Changing a nanobody's contact loops, residue by residue, against an Endopterygota methyltransferase domain

The target is a methyltransferase small domain-containing protein from Endopterygota, the insects that undergo complete metamorphosis, and the stretch used here may be just one domain of it. Proteins of this family typically transfer methyl groups from a small donor molecule to their substrates. The binder is a nanobody, a single antibody domain that reaches its target mainly through three loops, CDR1, CDR2 and CDR3. Both structures and outcomes here are computed, by a model that scores predicted interfaces; nothing was measured.

Target sequence: MEELKNAAYFTEYEDLEVHEIMLRDRPRQEAYKNAIMNNTSLFRDKVVMDVGAGTGILSVFCAKAGAKLVYAVEASNLAKVALSVIEENNLTSIVKVCLIL
Starting nanobody, the first template: EVQLVESGGGLVQAGGFLRLSCELRGSTLSNYYMAWFRQAPGKEREFVAGMGYVTFSPEFVKGRFTISRDNAKSTVYLQMSSLKPEDTAIYFCARLRAGIVIDSPPSFAYWGRGTQVTVSS

This is the structural model for those sequences.
């Protein structure tokens, strides 16, 4: 299996500071969405930690796939954007944005 | 070579206390997500507590078990209190391999050999 460098779904990048860059990298975003939504059994009733969550979109996919709790870990001011994205998707009961240093 | 060594298990009376230790050798703890699992005879490994950027424990241990770490000693601890006979199991320390699911055994690569905890009534 993959070695742990970042979250597994970002295996091509050791440091996935895919901030707003995710919006400029649509093919990769679609690949992550498809990987999650085609594998919902891996997420159903599980706890997820999305490190470097950026805008929170990956966390939203995990919640929609059935995760019971998702920690969206983001150190930058993108955490404010993630909160808005999560609220817009009505997922605040499942996705928790965590600020860290 | 990365190695996890658990210690601190033993026989204890119901209501008692134990502190388990898990020393990470061959690496530093850094911000790795580390977890404790347990396995009673005939059962599958069960997530007990984990710690990295976030700390999580399932409801059945809430308030009784506390995970902590000492990065200078490369050691993760599980402080166990109010122990019950149903807590009897082998306790394993593990480090998250890859992926974002943090309470499932397949997400973990490095496993210790375990330390036995036996709680008598």
């Amino acid at each position: 299996m993959e070695e742990l460098k970042n979250a597994a779904y970002f295996t091509e990048y050791e440091d996935l500071e895919v901030h707003e860059i995710m919006l400029r990298d649509r093919p990769r975003q679609e690949a992550y969405k498809n990987a999650i939504m085609n594998n919902t059994s891996l997420f159903r009733d599980k706890v997820v930690m999305d490190v470097g969550a950026g805008t929170g979109i990956l966390s939203v996919f995990c919640a929609k796939a059935g995760a019971k709790l998702v920690y969206a870990v983001e150190a930058s001011n993108l955490a404010k954007v993630a909160l808005s994205v999560i609220e817009e998707n009505n997922l605040t009961s499942i996705v928790k944005v965590c600020l860290i240093l | 070579e990365v190695q996890l060594v658990e210690s601190g298990g033993g026989l204890v009376q119901a209501g008692g206390f134990l502190r388990l230790s898990c020393e990470l050798r061959g690496s530093t703890l850094s911000n790795y997500y580390m977890a404790w699992f347990r396995q009673a005879p005939g059962k599958e490994r069960e997530f007990v507590a984990g710690m990295g950027y976030v700390t999580f424990s399932p409801e059945f241990v809430k308030g009784r078990f506390t995970i902590s770490r000492d990065n200078a000693k490369s050691t993760v601890y599980l402080q166990m209190s109010s122990l019950k006979p149903e807590d009897t199991a082998i306790y394993f320390c593990a480090r998250l391999r890859a992926g974002i699911v943090i309470d499932s055994p397949p997400s973990f690569a490095y496993w210790g050999r375990g330390t036995q905890v036996t709680v008598s009534s």

Residues are numbered sequentially along each chain as shown, so the nanobody numbers don't follow a standard antibody scheme. The target site is mostly greasy. Strands supply V47, V48, M49, V51, L69, Y71, V73 and C98, helices supply L42, F43 and C62, and loops add D45, K46, K68 and I100. So the surface offers a broad nonpolar patch with a few charges near it. In the modelled starting complex, CDR2 and CDR3 of the nanobody do most of the work, with Y33 of CDR1 adding a contact to target M49.

The first candidate carries one change in CDR3, G99S. Predicted binding is greatly reduced, so the template stays as it is. G99 has no steady contact with the target, and with serine there the model can't settle on a trustworthy placement of the nanobody. The contacts don't explain the loss. One possibility is that the loop needs glycine's small size next to I100, which does touch the target.

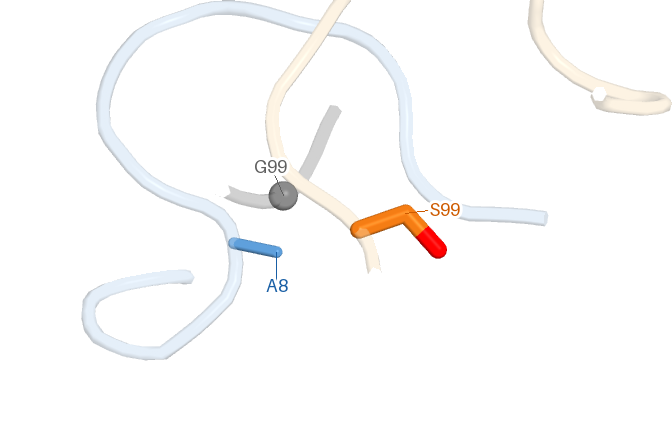
G99S laid onto the earlier design's pose, with the old side chain in gray, the new one in orange and target residue A8 in blue. Only one of the repeated predictions is pictured each time, with dashes for its possible hydrogen bonds; the description keeps to bonds found in a majority of the models.

The next candidate pairs two CDR3 changes, R97N and S104Y. The calculation strongly disfavors it, and the template is kept. R97 makes no steady contact, while S104 only grazes target K46. The changed complex has no reliable modelled pose, so there are no new contacts to compare. Tyrosine is far bulkier than serine and may crowd that spot, but R97N changes at the same time and the two effects can't be separated.

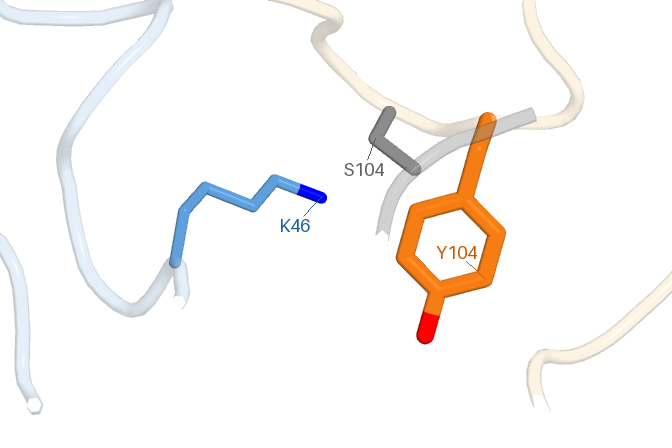
S104Y laid onto the earlier design's pose, with target residue K46 drawn.

Now a pair across two loops: F56L in CDR2 and L96F in CDR3. The modelled interaction gets much weaker, and neither change is carried forward. F56 lies against target V47 and L69, whereas L96 has only a marginal contact with M49. With both altered, the predicted placement becomes unreliable. Leucine is greasy but lacks the flat aromatic ring of phenylalanine, which may matter here, though this pair alone can't show which change does the harm.

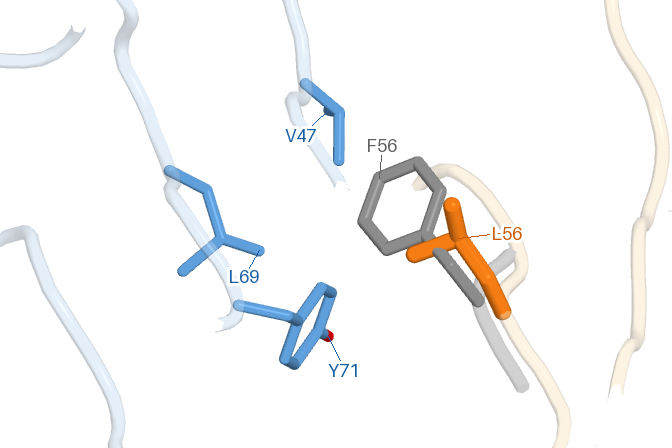
F56L laid onto the earlier design's pose, with target residues V47, L69 and Y71 drawn.

Another candidate joins Y53F in CDR2 to V101E in CDR3. Predicted binding drops by a large margin, and the template is unchanged. Both positions are real contacts: Y53 sits on target V51, V73 and I100, and V101 on F43 and K46. Neither new side chain has a dependable modelled position. Y53F removes only a hydroxyl, while V101E puts a charge where a greasy side chain had touched F43, so the second looks the more disruptive, but the pair doesn't prove it.

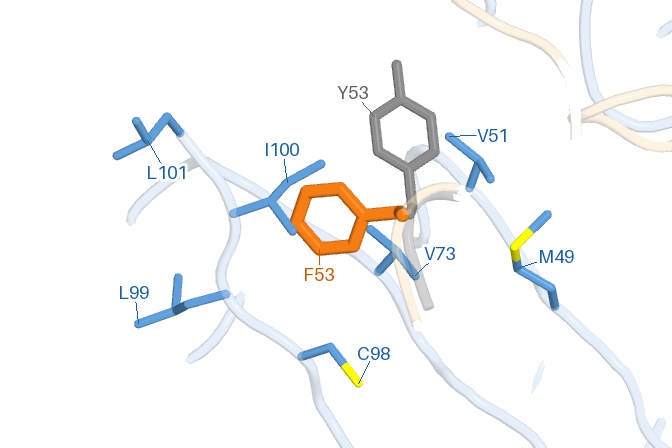
Y53F laid onto the earlier design's pose, with target residues including V51, V73 and I100 drawn.

D103R changes a single CDR3 residue. It is heavily disfavored by the calculation, and D103 stays in the template. The aspartate packs against target K46 and V47, and its side chain hydrogen-bonds to the backbone of V47. Arginine leaves the model without a convincing pose. It reverses the charge beside the positively charged K46, so repulsion is a likely contributor, along with the loss of the short acidic side chain.

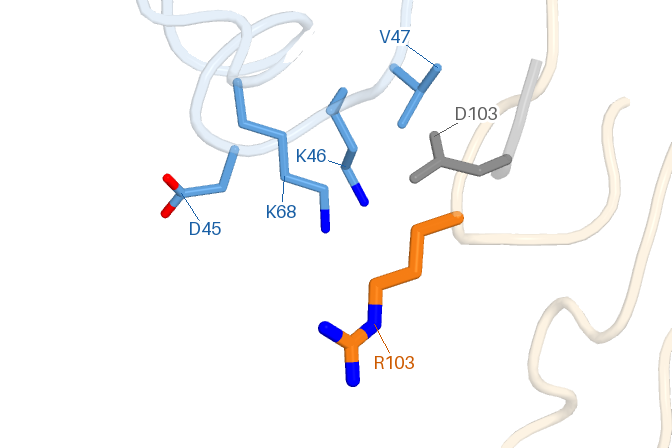
D103R laid onto the earlier design's pose, with target residues D45, K46, V47 and K68 drawn.

R97F returns to the CDR3 position that was altered to asparagine earlier, this time alone. The result is a much weaker modelled interaction, and the change is dropped. R97 has no steady target contact in the template. As phenylalanine it does gain one, with target A35, but the nanobody is now docked differently. The new greasy ring probably favors another part of the surface, which shows that an added contact isn't a benefit if the rest of the interface moves.

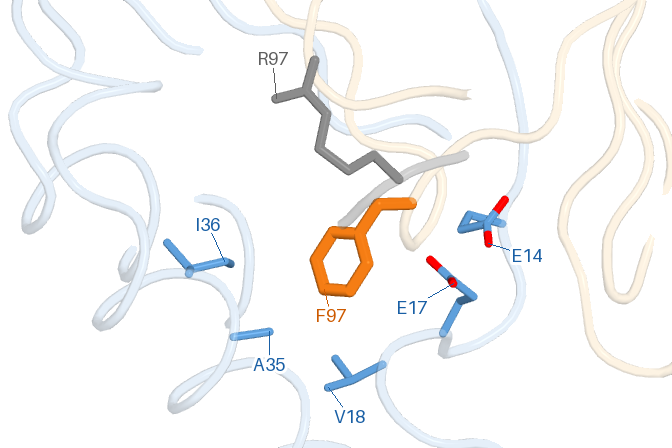
R97F in its new pose with the old binder laid onto it, and target residues including V18, A35 and I36 drawn.

With V54M, a CDR2 valine becomes a longer greasy side chain. Predicted binding is far lower than the template's, so V54 remains. The valine rests on target M49 and Y71; the methionine has no confidently modelled place. Both residues are nonpolar, so greasiness alone can't account for the result. The likelier problem is methionine's extra length in a space that suits a compact side chain.

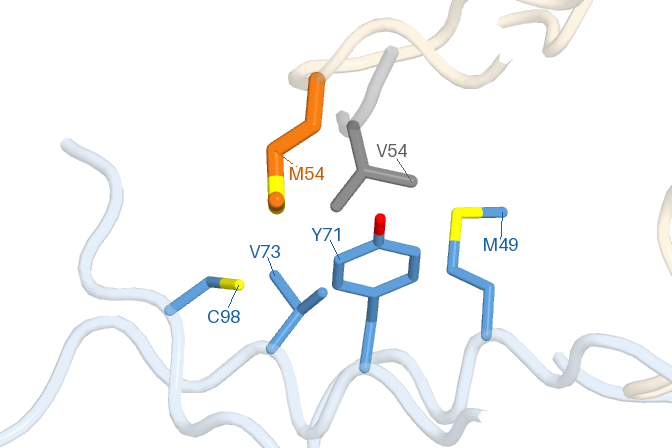
V54M laid onto the earlier design's pose, with target residues M49, Y71, V73 and C98 drawn.

A98D and G99S come together in the next CDR3 candidate. The calculation ranks it far below the template, which carries on unaltered. Neither A98 nor G99 has a steady contact to lose, and the altered loop yields no pose worth trusting. G99S had already brought a large predicted loss by itself, so it could be enough to explain this one. Whether the added negative charge of A98D also hurts can't be told.

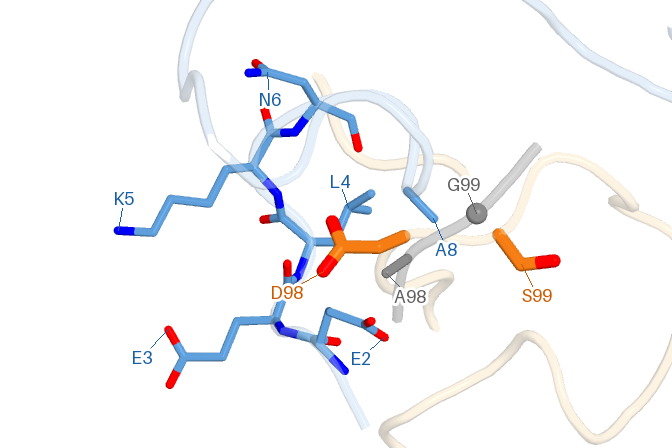
G99S and A98D laid onto the earlier design's pose, with target residues including E2, E3, K5 and A8 drawn.

V101T isolates the CDR3 position that was changed to glutamate in an earlier pair. Predicted binding is again greatly reduced, and the valine is retained. V101 packs on target F43 and K46, and threonine has no reliable modelled contacts in its place. The two side chains are close in size, but threonine carries a polar hydroxyl. That suggests the position prefers a fully greasy side chain next to F43.

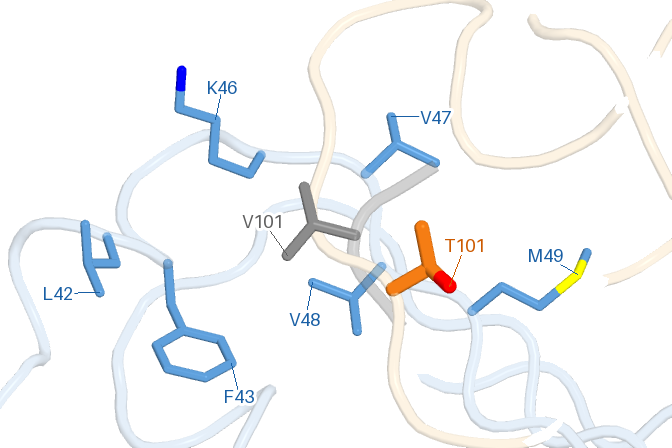
V101T, with target residues including F43, K46, V47 and V48 drawn.

I100W puts a much larger side chain in the middle of the CDR3 contact. The modelled interaction becomes far weaker, and the change isn't kept. I100 packs on target F43 and V48, while its backbone hydrogen-bonds with the backbone of M49. With tryptophan, the model offers no confident arrangement. Tryptophan is also largely nonpolar, so size is the more plausible objection: the bulk may not fit where the loop runs close to the target.

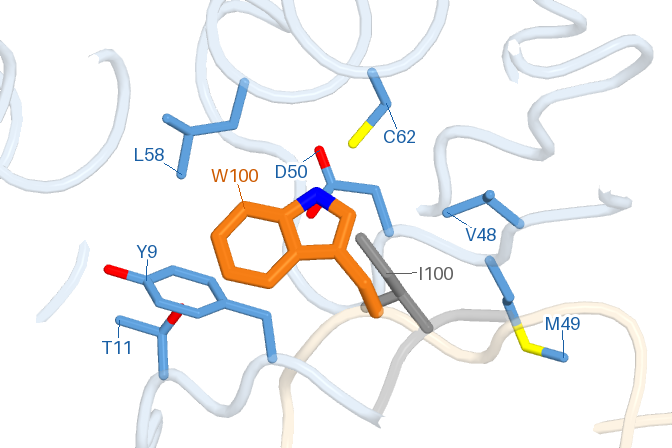
I100W, with target residues including V48, M49, L58 and C62 drawn.

F56Y revisits the CDR2 aromatic, adding just a hydroxyl to the ring. Predicted binding is improved, a plain gain, and Y56 becomes part of the template. Like F56, Y56 lies on target V47 and L69, and it now also touches Y71, with a shift in the overall pose. The aromatic ring is preserved, and its new polar end may suit this spot better, though the shift makes it hard to credit one contact.

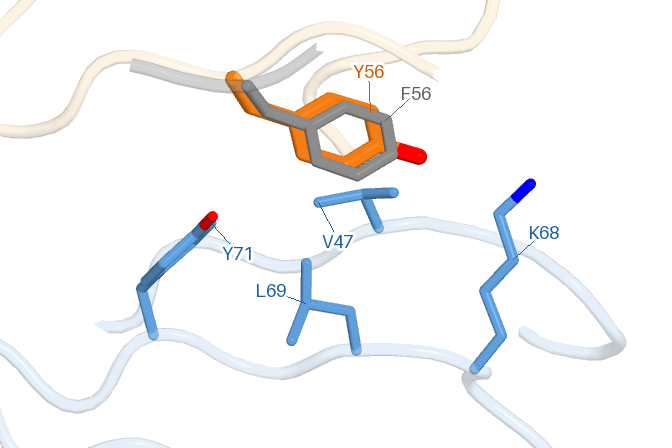
F56Y, with target residues V47, K68, L69 and Y71 drawn.

From this new template, V101I lengthens the CDR3 valine by one carbon. Predicted binding is essentially unchanged, so the template keeps V101. Isoleucine packs on the same two target residues as valine, F43 and K46, even though the pose shifts somewhat. Both side chains are branched and greasy, which probably explains why one can stand in for the other.

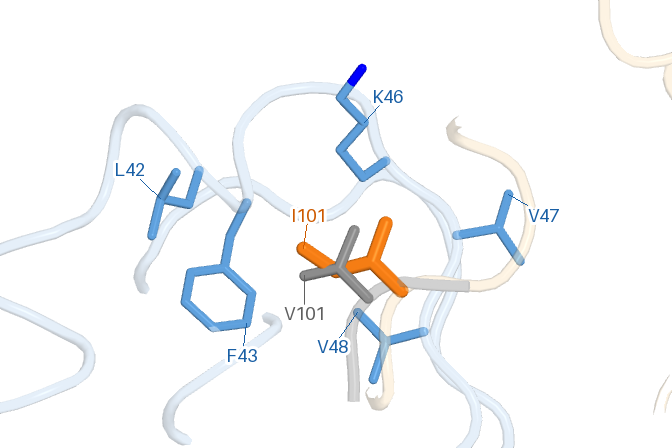
V101I, with target residues L42, F43, K46, V47 and V48 drawn.

Y56L swaps the newly adopted tyrosine for leucine. Predicted binding falls steeply, and Y56 stays. The tyrosine touches target V47, L69 and Y71; the leucine holds on to V47 only. This tests leucine at position 56 without the L96F change that came with it before, and the loss is still large. The likely reason is that leucine has no aromatic ring to cover the neighboring L69 and Y71.

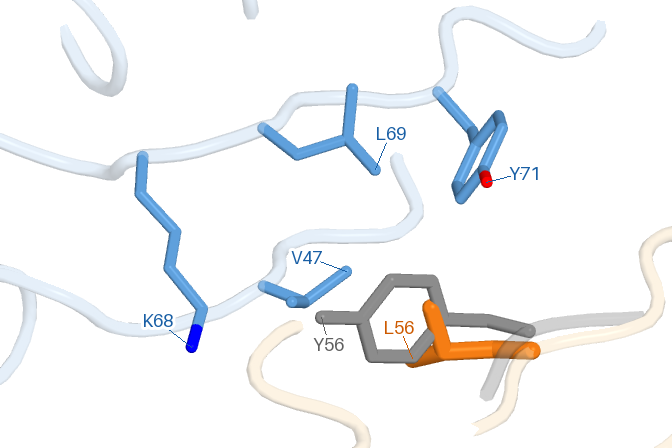
Y56L, with target residues V47, K68, L69 and Y71 drawn.

D103E keeps the negative charge in CDR3 but makes the side chain one carbon longer. Even so, it is strongly disfavored by the calculation, and the aspartate is retained. D103 packs on target K46 and V47 and bonds through its side chain to the V47 backbone; glutamate gives no trustworthy pose in which to look for the same contacts. Charge alone is therefore not enough. The added length probably puts the acid group in the wrong place.

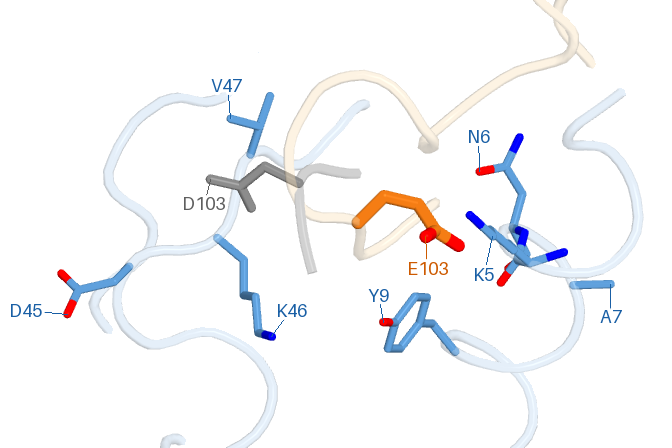
D103E, with target residues including D45, K46 and V47 drawn.

A98I and D103M are tried together in CDR3. The predicted interaction is much weaker than the template's, and both are left out. A98 has no steady target contact, while D103 has its packing and its hydrogen bond to the V47 backbone. The model finds no confident pose for the pair. Methionine has no acid group to replace that bond, a reasonable explanation, but A98I may contribute as well.

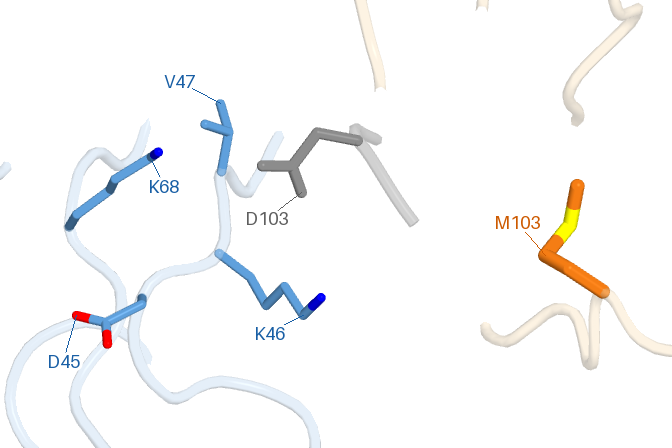
D103M laid onto the earlier design's pose, with target residues D45, K46, V47 and K68 drawn.

The following candidate combines G52R in CDR2 with G99S in CDR3. Predicted binding is sharply reduced, and the template is unaltered. Neither glycine touches the target steadily, and the changed nanobody can't be placed with confidence. G99S is the common element with two earlier candidates, one of which carried it alone, so it is a sufficient suspect. The large, charged arginine at 52 may or may not add to the damage.

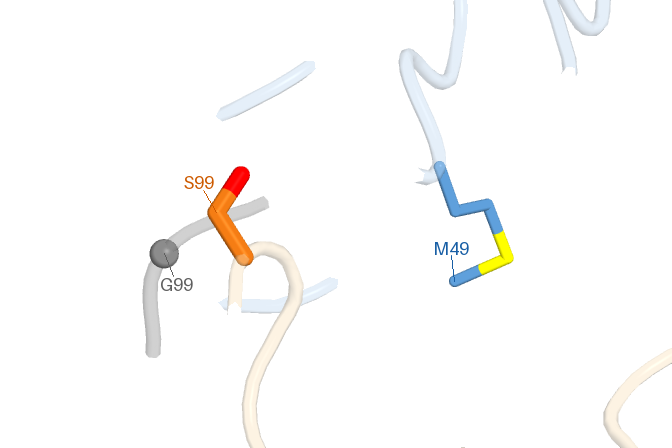
G99S laid onto the earlier design's pose, with target residue M49 drawn.

R97G and P106S, both in CDR3, make up another paired candidate. The calculation favors it over the template, a plain improvement, and both changes are adopted. Neither R97 nor P106 has a steady target contact, and neither do G97 and S106. Some contacts even disappear elsewhere: Y56 no longer packs on target Y71, nor S104 on K46. The listed contacts therefore don't explain the gain. An indirect effect on the loop is possible, and the pair doesn't reveal which change matters.

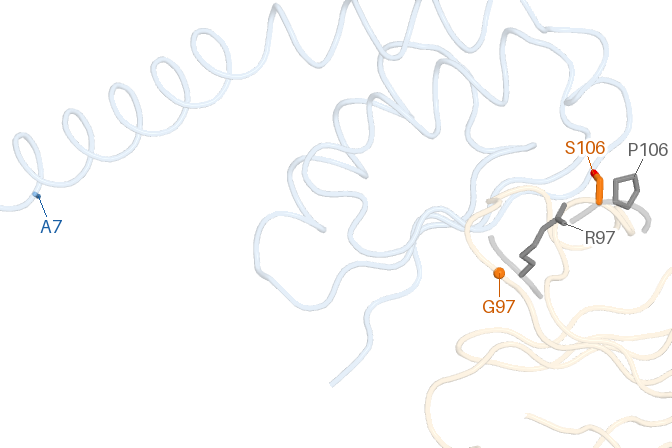
R97G and P106S, with target residue A7 drawn.

That candidate is the overall best. It differs from the starting nanobody by F56Y, R97G and P106S, and its predicted binding is far better than the starting design's, with a confidently modelled interface.

Final nanobody sequence: EVQLVESGGGLVQAGGFLRLSCELRGSTLSNYYMAWFRQAPGKEREFVAGMGYVTYSPEFVKGRFTISRDNAKSTVYLQMSSLKPEDTAIYFCARLGAGIVIDSPSSFAYWGRGTQVTVSS

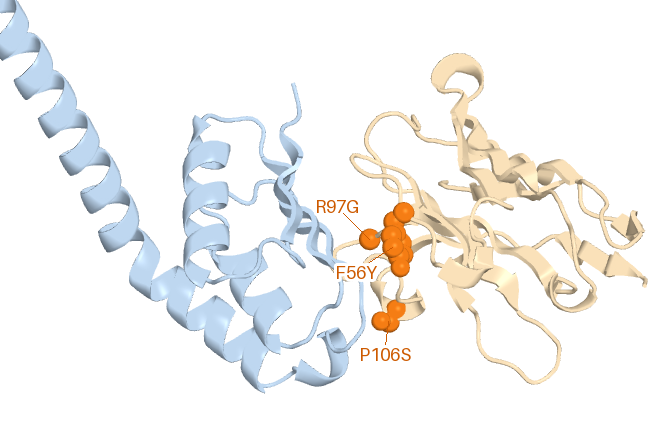
The whole final complex, with the target in pale blue, the binder in pale orange and the side chains that differ from the start shown as orange spheres.

So what does this target want from a binder? The predictions favor greasy and aromatic side chains over the nonpolar patch, held by a tightly constrained CDR3. At position 56, they favor an aromatic ring on target V47 and L69, with tyrosine ahead of phenylalanine and leucine poor. The Y71 contact appears dispensable, since the best design lacks it at this position. At 54, compact valine is preferred to longer methionine. At 101, a branched greasy side chain works against F43 and K46, with valine and isoleucine about equal; threonine is poor, and glutamate appeared only in a losing pair. At 100, isoleucine is favored over bulky tryptophan. Position 103 calls for aspartate, with both its negative charge and its short length: arginine and glutamate each fail in the predictions, and methionine fares no better in its pair.

Y33, Y53 and I102 also belong to the final interface, on M49, on V51, V73 and I100, and on V47 and M49 respectively. They are sensible to keep, but Y53 was tested only within a pair and the other two not at all. Away from direct contact, G99 should stay glycine. Position 97 disfavors phenylalanine, while glycine there is supported only together with P106S. The things to avoid, then, are extra bulk or length at tight contacts, polar groups facing F43, and the assumption that a residue without contacts is free to change.